# Substitutions in a nanobody designed against a dinitrogenase cofactor biosynthesis protein

The target is a bacterial dinitrogenase iron-molybdenum cofactor biosynthesis domain-containing protein, possibly just one domain of it. The binder is a nanobody (VHH).

Target sequence: MKIAITAETSQGLDSQVAQHFGHAPYFILVDIEDGAVTATRDIANPFAEAHQPGEIPEFIRQQNAEVMLSGGMGGRAIEFFTQAGIKTATGATGTVRESLEKYLGGTLVAAAPCAESVAHGHG

Starting nanobody: QVQLVESGGGLVQAGGSLRLSCAASGRSISDYPVGWFRQAPGKEREFVAAISRKGRLTYYADSVKGRFTISRDNAKNTVYLQMNSLKPEDTAVYYCAATILLPSYSTASYYDYWGQGTQVTVSS

Modelled complex:
């Protein structure tokens, strides 16, 4: 399977996971078969400084990723990935390798789109 | 946490065979790629063989290729190392190790869970 992970640096599996999907400077693409890494590719995020809604999720879809891991991800991105059949997980911390271990071990779960908080909007 | 226990070691004549077992408990071995490493007295620990979770990928050190076969029986929660055509230089303590993600099959620091080891001694 092919998994994309947001990253702060371009150091492959040793990169720190980026905590914000839309502003991640890099994505690390990792091919995994039966728990073994078979390939890695570091990609600069072409939209890190500025983007329109859907540009980053479409970029990830074009890489043939089956899963998108990040520290955090907005609800619109999650909805895009869900409609595209791409699984998502948030709450990733530490290195890309550590986050992949948690995802494959079942301690990171698929993210769900969240509704905007009513308490925040008293309006 | 997975716990690993090696067995099947012992004394064998050169040219003989042994089968090592790595039995898992606490968790299913089916969640883990598994590797075998060995360490002879006064030498660094070295990679022997590794197997992916479903066994679709296997890896061998050049020094054992063609003589050793790694396999797994996930229903029995066990990984095996069949060692044929044993040589005196195969004498070592053999360790099985497991990890959820295997970035490099020959790098011991990527394996999170280790057994206590089993002694293999090959006499001439």
């Amino acid at each position: 399977m092919k998994i994309a992970i947001t990253a702060e640096t371009s150091q492959g599996l040793d990169s720190q996971v980026a905590q914000h999907f839309g502003h991640a400077p890099y994505f690390i693409l990792v091919d995994i078969e039966d728990g073994a890494v078979t390939a890695t590719r570091d990609i600069a995020n072409p939209f890190a400084e500025a983007h329109q809604p859907g540009e980053i999720p479409e970029f990830i879809r074009q890489q043939n990723a089956e899963v998108m891991l990040s520290g955090g991800m907005g609800g619109r991105a999650i909805e895009f990935f869900t409609q595209a059949g791409i699984k998502t997980a948030t709450g990733a911390t530490g290195t890309v390798r550590e986050s992949l271990e948690k995802y494959l071990g079942g301690t990171l779960v698929a993210a769900a789109p969240c509704a905007e908080s009513v308490a925040h909007g008293h309006g | 946490q997975v716990q690993l226990v090696e067995s099947g070691g012992g004394l064998v004549q050169a040219g003989g065979s042994l089968r090592l077992s790595c039995a898992a408990s606490g968790r299913s071995i089916s969640d883990y790629p598994v590797g075998w490493f060995r360490q002879a007295p006064g030498k660094e620990r070295e990679f022997v063989a590794a197997i992916s979770r479903k066994g679709r990928l296997t890896y061998y050190a050049d020094s054992v290729k063609g003589r050793f076969t790694i396999s797994r029986d996930n229903a029995k929660n066990t990984v095996y190392l069949q060692m044929n055509s044993l040589k005196p230089e195969d004498t070592a303590v053999y360790y099985c190790a497991a990890t959820i993600l295997l970035p490099s099959y020959s790098t011991a620091s990527y394996y999170d869970y280790w057994g206590q080891g089993t002694q293999v001694t090959v006499s001439s």

The site on the target combines a turn (D34, G35), its flanking strands (I32, E33, A36, V37), a helical surface (R97, L100, E101, L104, G105) and the loop residue L13. Numbering is sequential along each chain and follows no antibody scheme.

Every structure and outcome here is computed, not measured. Each mutant is built from, and compared with, the current lead, which is initially the starting nanobody.

## Mutant 1

Problem: How does the nanobody fare with R to Y at position 53, in CDR2, and D to K at position 112, in CDR3?

Solution: The mutant ranks lower and is dropped. In the lead, binder R53 makes a backbone-to-backbone hydrogen bond with target D34 and rests against D34 and G35, while binder D112 lies near the similarly charged target E101. Lysine might seem a better partner for glutamate, but no reliable binding pose emerges, and neither substitution can be blamed individually.

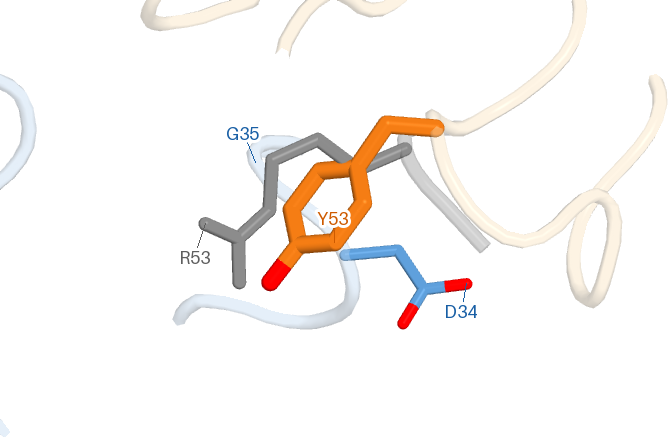
R to Y at position 53 near target D34 and G35, with the old side chain gray, the new one orange and target residues blue. Each close-up shows one of several predicted models, with close polar atoms joined by dashes; the text follows the consensus of the predictions, so the two can differ.

## Mutant 2

Problem: What follows from S to T at position 52, in CDR2?

Solution: The two designs rank about level, so the lead stays. Like serine, threonine touches target D34 and hydrogen-bonds to it. Both carry a hydroxyl, and the extra methyl group brings no evident benefit here.

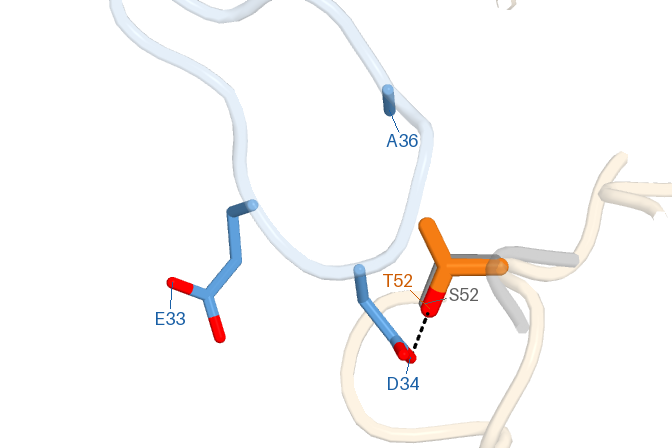
S to T at position 52, beside target E33, D34 and A36.

## Mutant 3

Problem: What is the effect of P to Y at position 33, in CDR1?

Solution: Tyrosine is disfavored by the calculation and is not kept. Binder P33 lies against target G35, whereas the mutant cannot be placed with confidence. A large aromatic ring probably lacks room so close to the target's turn.

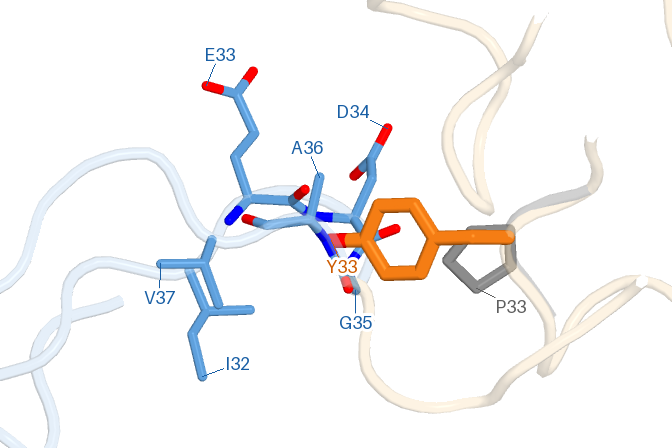
P to Y at position 33, overlaid on the lead's pose, with target residues I32 through V37.

## Mutant 4

Problem: How does P to S at position 33 compare?

Solution: Serine comes out ahead in the prediction, and this mutant becomes the current lead. Where proline pressed on target G35, serine only grazes D34 and G35. Binder G55 gains a backbone hydrogen bond to target D34, while binder P103 loses contact with target R97. A small, less rigid residue may let CDR2 settle more closely around D34.

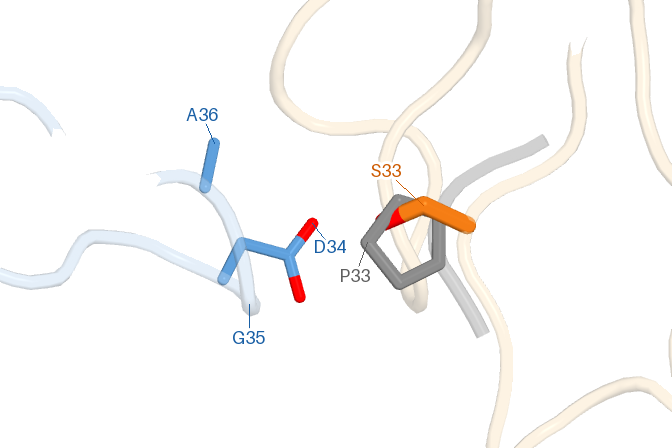
P to S at position 33, near target D34, G35 and A36.

## Mutant 5

Problem: What happens with L to N at position 101, in CDR3?

Solution: The mutant is far inferior by the score and is discarded. Binder L101 nestles among target I32, V37, R97, L100, E101 and L104, a largely hydrophobic pocket between strand and helix. With asparagine there is no dependable pose. Its amide would likely give up water without finding good hydrogen-bond partners there.

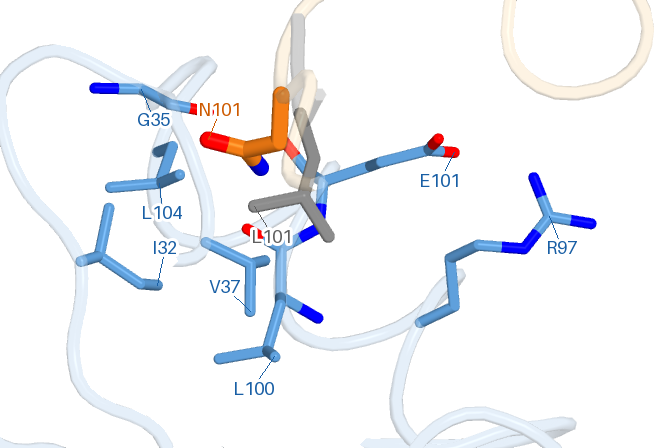
L to N at position 101, overlaid on the lead's pose, amid target I32, V37, L100 and L104.

## Mutant 6

Problem: What results from two CDR3 substitutions, I to R at position 100 and D to H at position 112?

Solution: The pair is computed to be unfavorable, and the lead stands. Binder I100 covers target E101, L104 and G105, but arginine retains only G105. Binder H112 replaces a like-charge pairing with a hydrogen bond and close contact to target E101, while binder L57 loses target E33. The lost packing may outweigh the new bond, though the two effects are not separated.

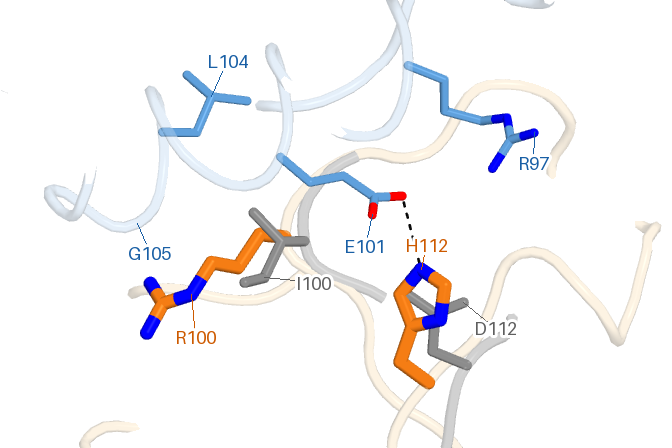
I to R at position 100 and D to H at position 112, with target R97, E101, L104 and G105.

## Mutant 7

Problem: What does K to Y at position 54, in CDR2, do?

Solution: This mutant ranks lower and is set aside. Both residues touch target D34 and bond to it through their backbone. Binder R56 gains a salt bridge to D34 and binder P103 regains target R97, while binder R53 loses target G35. These mixed changes do not clearly explain the result; a bulky ring may simply suit this turn poorly.

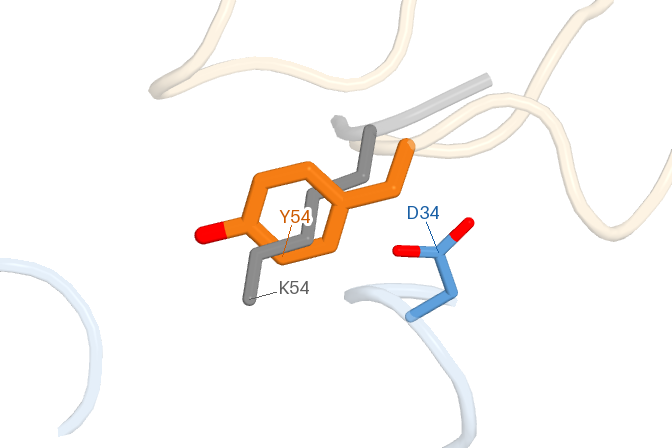
K to Y at position 54, beside target D34.

## Mutant 8

Problem: How does R to N at position 53 fare?

Solution: Asparagine comes out behind in the prediction, so arginine stays. Binder N53 keeps the backbone-to-backbone bond with target D34 and adds a hydrogen bond to that residue's backbone, and binder R56 forms a salt bridge with D34. However, position 53 no longer touches target G35. Arginine's reach, or its positive charge near an acidic turn, may be worth more than the added bonds.

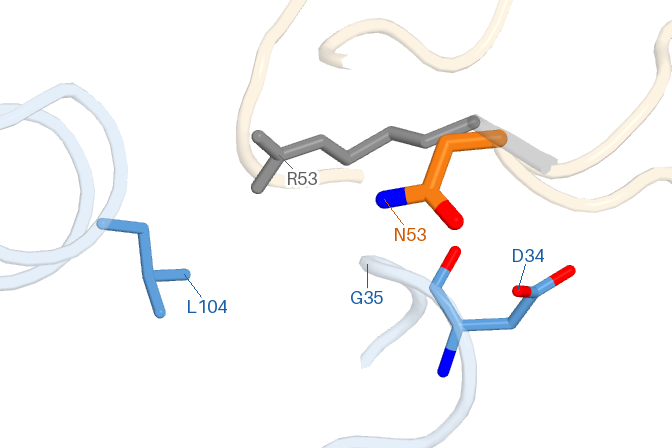
R to N at position 53, with target D34, G35 and L104.

## Mutant 9

Problem: What is the outcome of S to M at position 52 with R to A at position 56, both in CDR2?

Solution: The calculation strongly disfavors the pair, and neither is kept. In the lead, binder S52 and the backbone of binder R56 both hydrogen-bond to target D34. The mutant yields no trustworthy pose. Methionine lacks a hydroxyl and may crowd D34, while alanine removes a positive charge, but their shares are unknown.

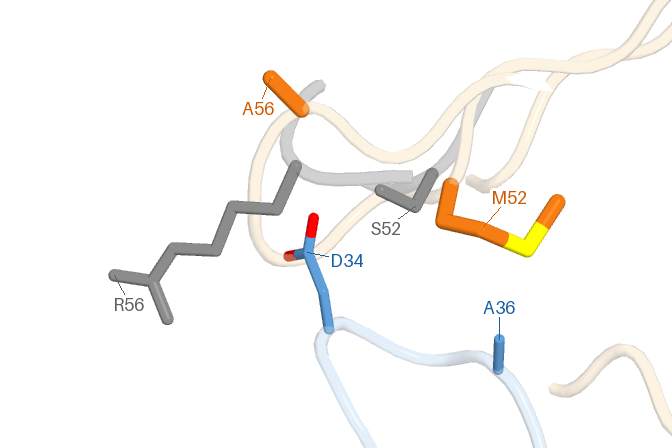
S to M at position 52 and R to A at position 56, overlaid on the lead's pose, near target D34 and A36.

## Mutant 10

Problem: What comes of combining S to T at position 52 with T to V at position 99, in CDR3?

Solution: The combination is superior by the score and becomes the current lead. Binder T52 preserves the hydrogen bond to target D34, and binder V99, like the threonine before it, only brushes target E101. The contacts do not explain the gain. Threonine at 52 made little difference in mutant 2, which points toward valine, but that design still had P33, so credit remains uncertain.

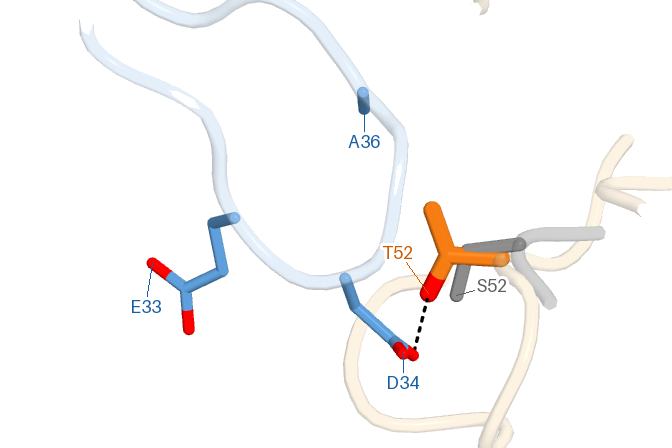
S to T at position 52, with target E33, D34 and A36.

## Mutant 11

Problem: What do R to F at position 56 and L to E at position 57, both in CDR2, produce?

Solution: The mutant is inferior by the score and is dropped. Binder F56 keeps arginine's contact and backbone bond with target D34. Binder L57 rested on target E33, but glutamate finds no lasting partner. Repulsion from the acidic E33 and D34 is plausible, although phenylalanine may also contribute.

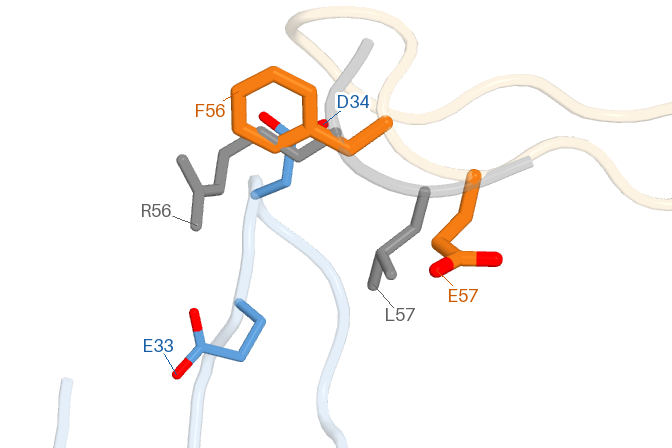
R to F at position 56 and L to E at position 57, near target E33 and D34.

## Mutant 12

Problem: What is the effect of D to I at position 31, in CDR1?

Solution: Isoleucine is favored by the calculation, making this the current lead. Neither residue touches the target consistently, so direct contacts offer no explanation. Removing a negative charge may help against an acidic site, or isoleucine may alter the shape of CDR1.

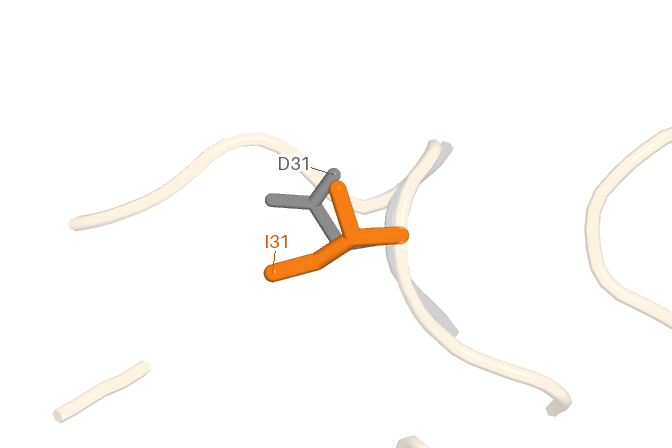
D to I at position 31, with no target residue close enough to be drawn.

## Mutant 13

Problem: How does the nanobody respond to T to V at position 52 and D to N at position 112?

Solution: It ranks far lower, and the lead is retained. Binder V52 still touches target D34 but cannot hydrogen-bond to it, and the backbone bonds from binder K54, G55 and R56 to D34 vanish too. Binder N112 sheds the negative charge and makes only faint contact with target E101. Valine resembles threonine in shape, so the missing hydroxyl is the likelier cause, though it is not tested alone.

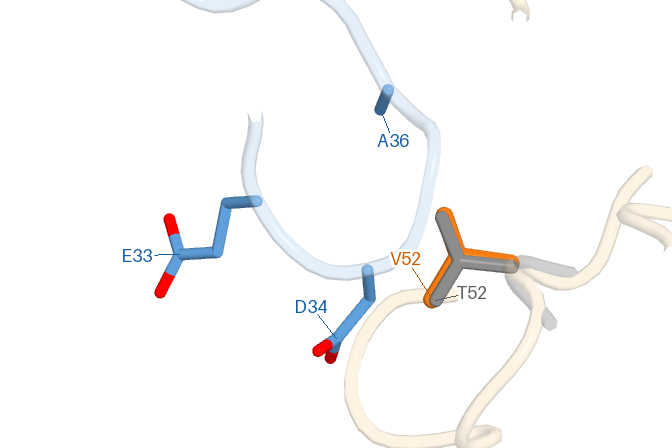
T to V at position 52, beside target E33, D34 and A36.

## Mutant 14

Problem: What follows from L to M at position 101?

Solution: Methionine is computed to be unfavorable, so leucine remains. It reaches the same target residues: I32, V37, R97, L100, E101 and L104. That does not account for the decline, but branched leucine may fill the pocket more snugly than a flexible, unbranched chain.

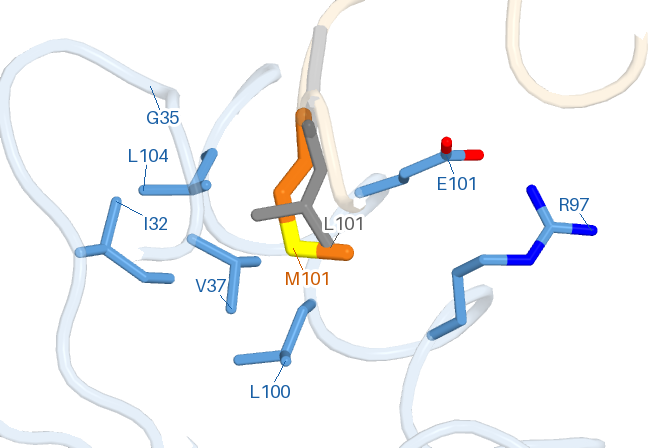
L to M at position 101, among target I32, V37, L100 and L104.

## Mutant 15

Problem: How does K to S at position 54 compare?

Solution: The prediction is roughly a tie, and lysine stays. Serine keeps the backbone bond to target D34 and trades lysine's packing for another hydrogen bond to it. Binder R56 gains contact with target E33, while binder Y110 loses its backbone bond to target R97. Positive charge appears dispensable at position 54.

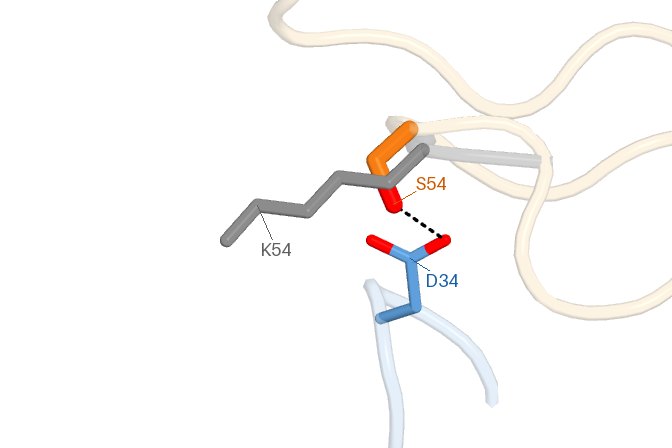
K to S at position 54, next to target D34.

## Mutant 16

Problem: What happens with L to Y at position 102, in CDR3?

Solution: Tyrosine comes out far behind in the prediction and is discarded. Both residues pair their backbone with those of target G35 and V37. Tyrosine adds contact with target A36, but binder Y110 loses its backbone bond to target R97. The ring may strain CDR3, although these small contact changes hardly explain so large a drop.

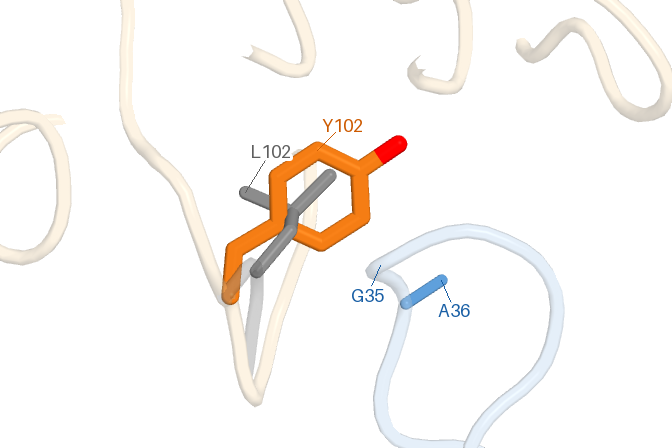
L to Y at position 102, with target G35 and A36.

## Mutant 17

Problem: What does R to N at position 56 do?

Solution: The ranking is essentially unchanged, and the lead stays. Asparagine keeps arginine's contact and backbone bond with target D34, suggesting that the main chain does the work here. Binder Y110 again loses its bond to target R97, so that loss alone is unlikely to explain mutant 16.

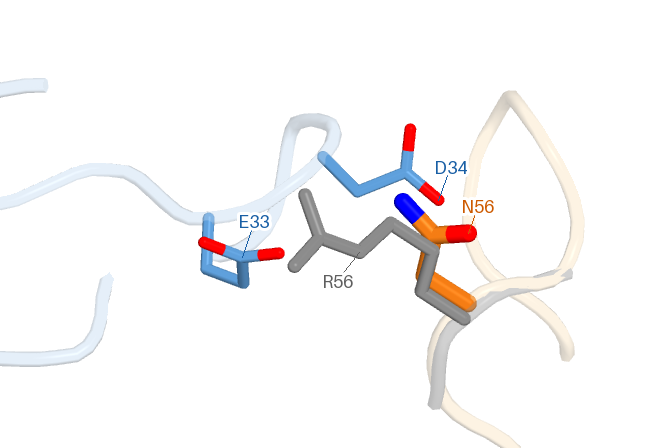
R to N at position 56, near target E33 and D34.

## Mutant 18

Problem: What results from S to P at position 33 together with T to S at position 52?

Solution: Restoring these starting residues is strongly disfavored by the calculation, so the lead stands. Binder P33 presses on target G35 again, and binder S52 keeps the hydrogen bond to target D34, but binder G55 loses its backbone bond to D34. This mirrors mutant 4 and casts suspicion on proline, without excluding a role for position 52.

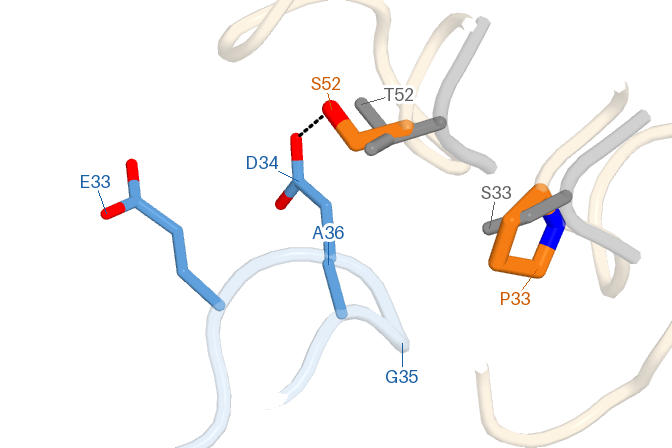
S to P at position 33 and T to S at position 52, with target E33, D34, G35 and A36.

## What the target wants from a binder

The best design overall is mutant 12, which ranks far higher than the start and has a confidently predicted interface. It carries D to I at position 31, P to S at position 33, S to T at position 52 and T to V at position 99.

Final sequence: QVQLVESGGGLVQAGGSLRLSCAASGRSISIYSVGWFRQAPGKEREFVAAITRKGRLTYYADSVKGRFTISRDNAKNTVYLQMNSLKPEDTAVYYCAAVILLPSYSTASYYDYWGQGTQVTVSS

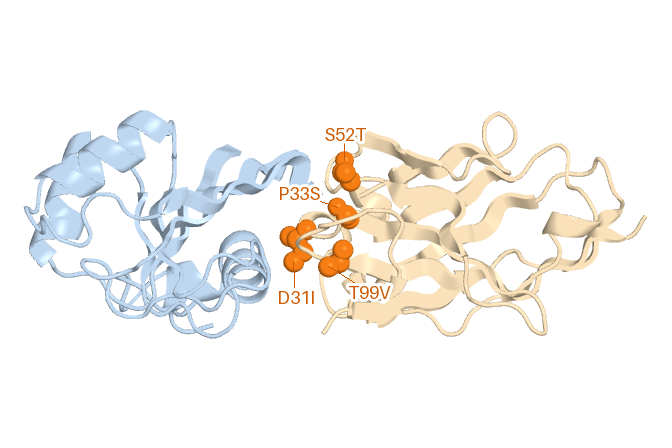
The final complex, with the target pale blue, the binder pale orange and side chains that differ from the start as orange spheres.

The predictions favor a CDR2 that cradles target D34 with a small hydroxyl side chain at binder position 52 and backbone hydrogen bonds from positions 53 to 56. Arginine is preferred at 53, while 54 tolerates serine and 56 tolerates asparagine. Nearby, binder L57 rests on target E33, and serine is favored at binder position 33.

In CDR3, the predictions favor leucine at 101 to fill the hydrophobic pocket and leucine at 102, whose backbone pairs with target G35 and V37. Binder I100 lies on the helix, with binder P103 on target L13 and binder Y110 on target R97. In CDR1, binder R27 bonds to the backbone of target G105, and isoleucine is favored at 31 despite lacking steady contact.

The calculations argue against tyrosine at 33, 54 or 102, asparagine or methionine at 101, and asparagine at 53. Losing the hydroxyl at 52 or placing an acid at 57 also looks costly, though both are seen only in double mutants. Every replacement of binder D112 likewise belongs to a lower-ranking pair, so the value of relieving its like-charge pairing with target E101 remains unknown.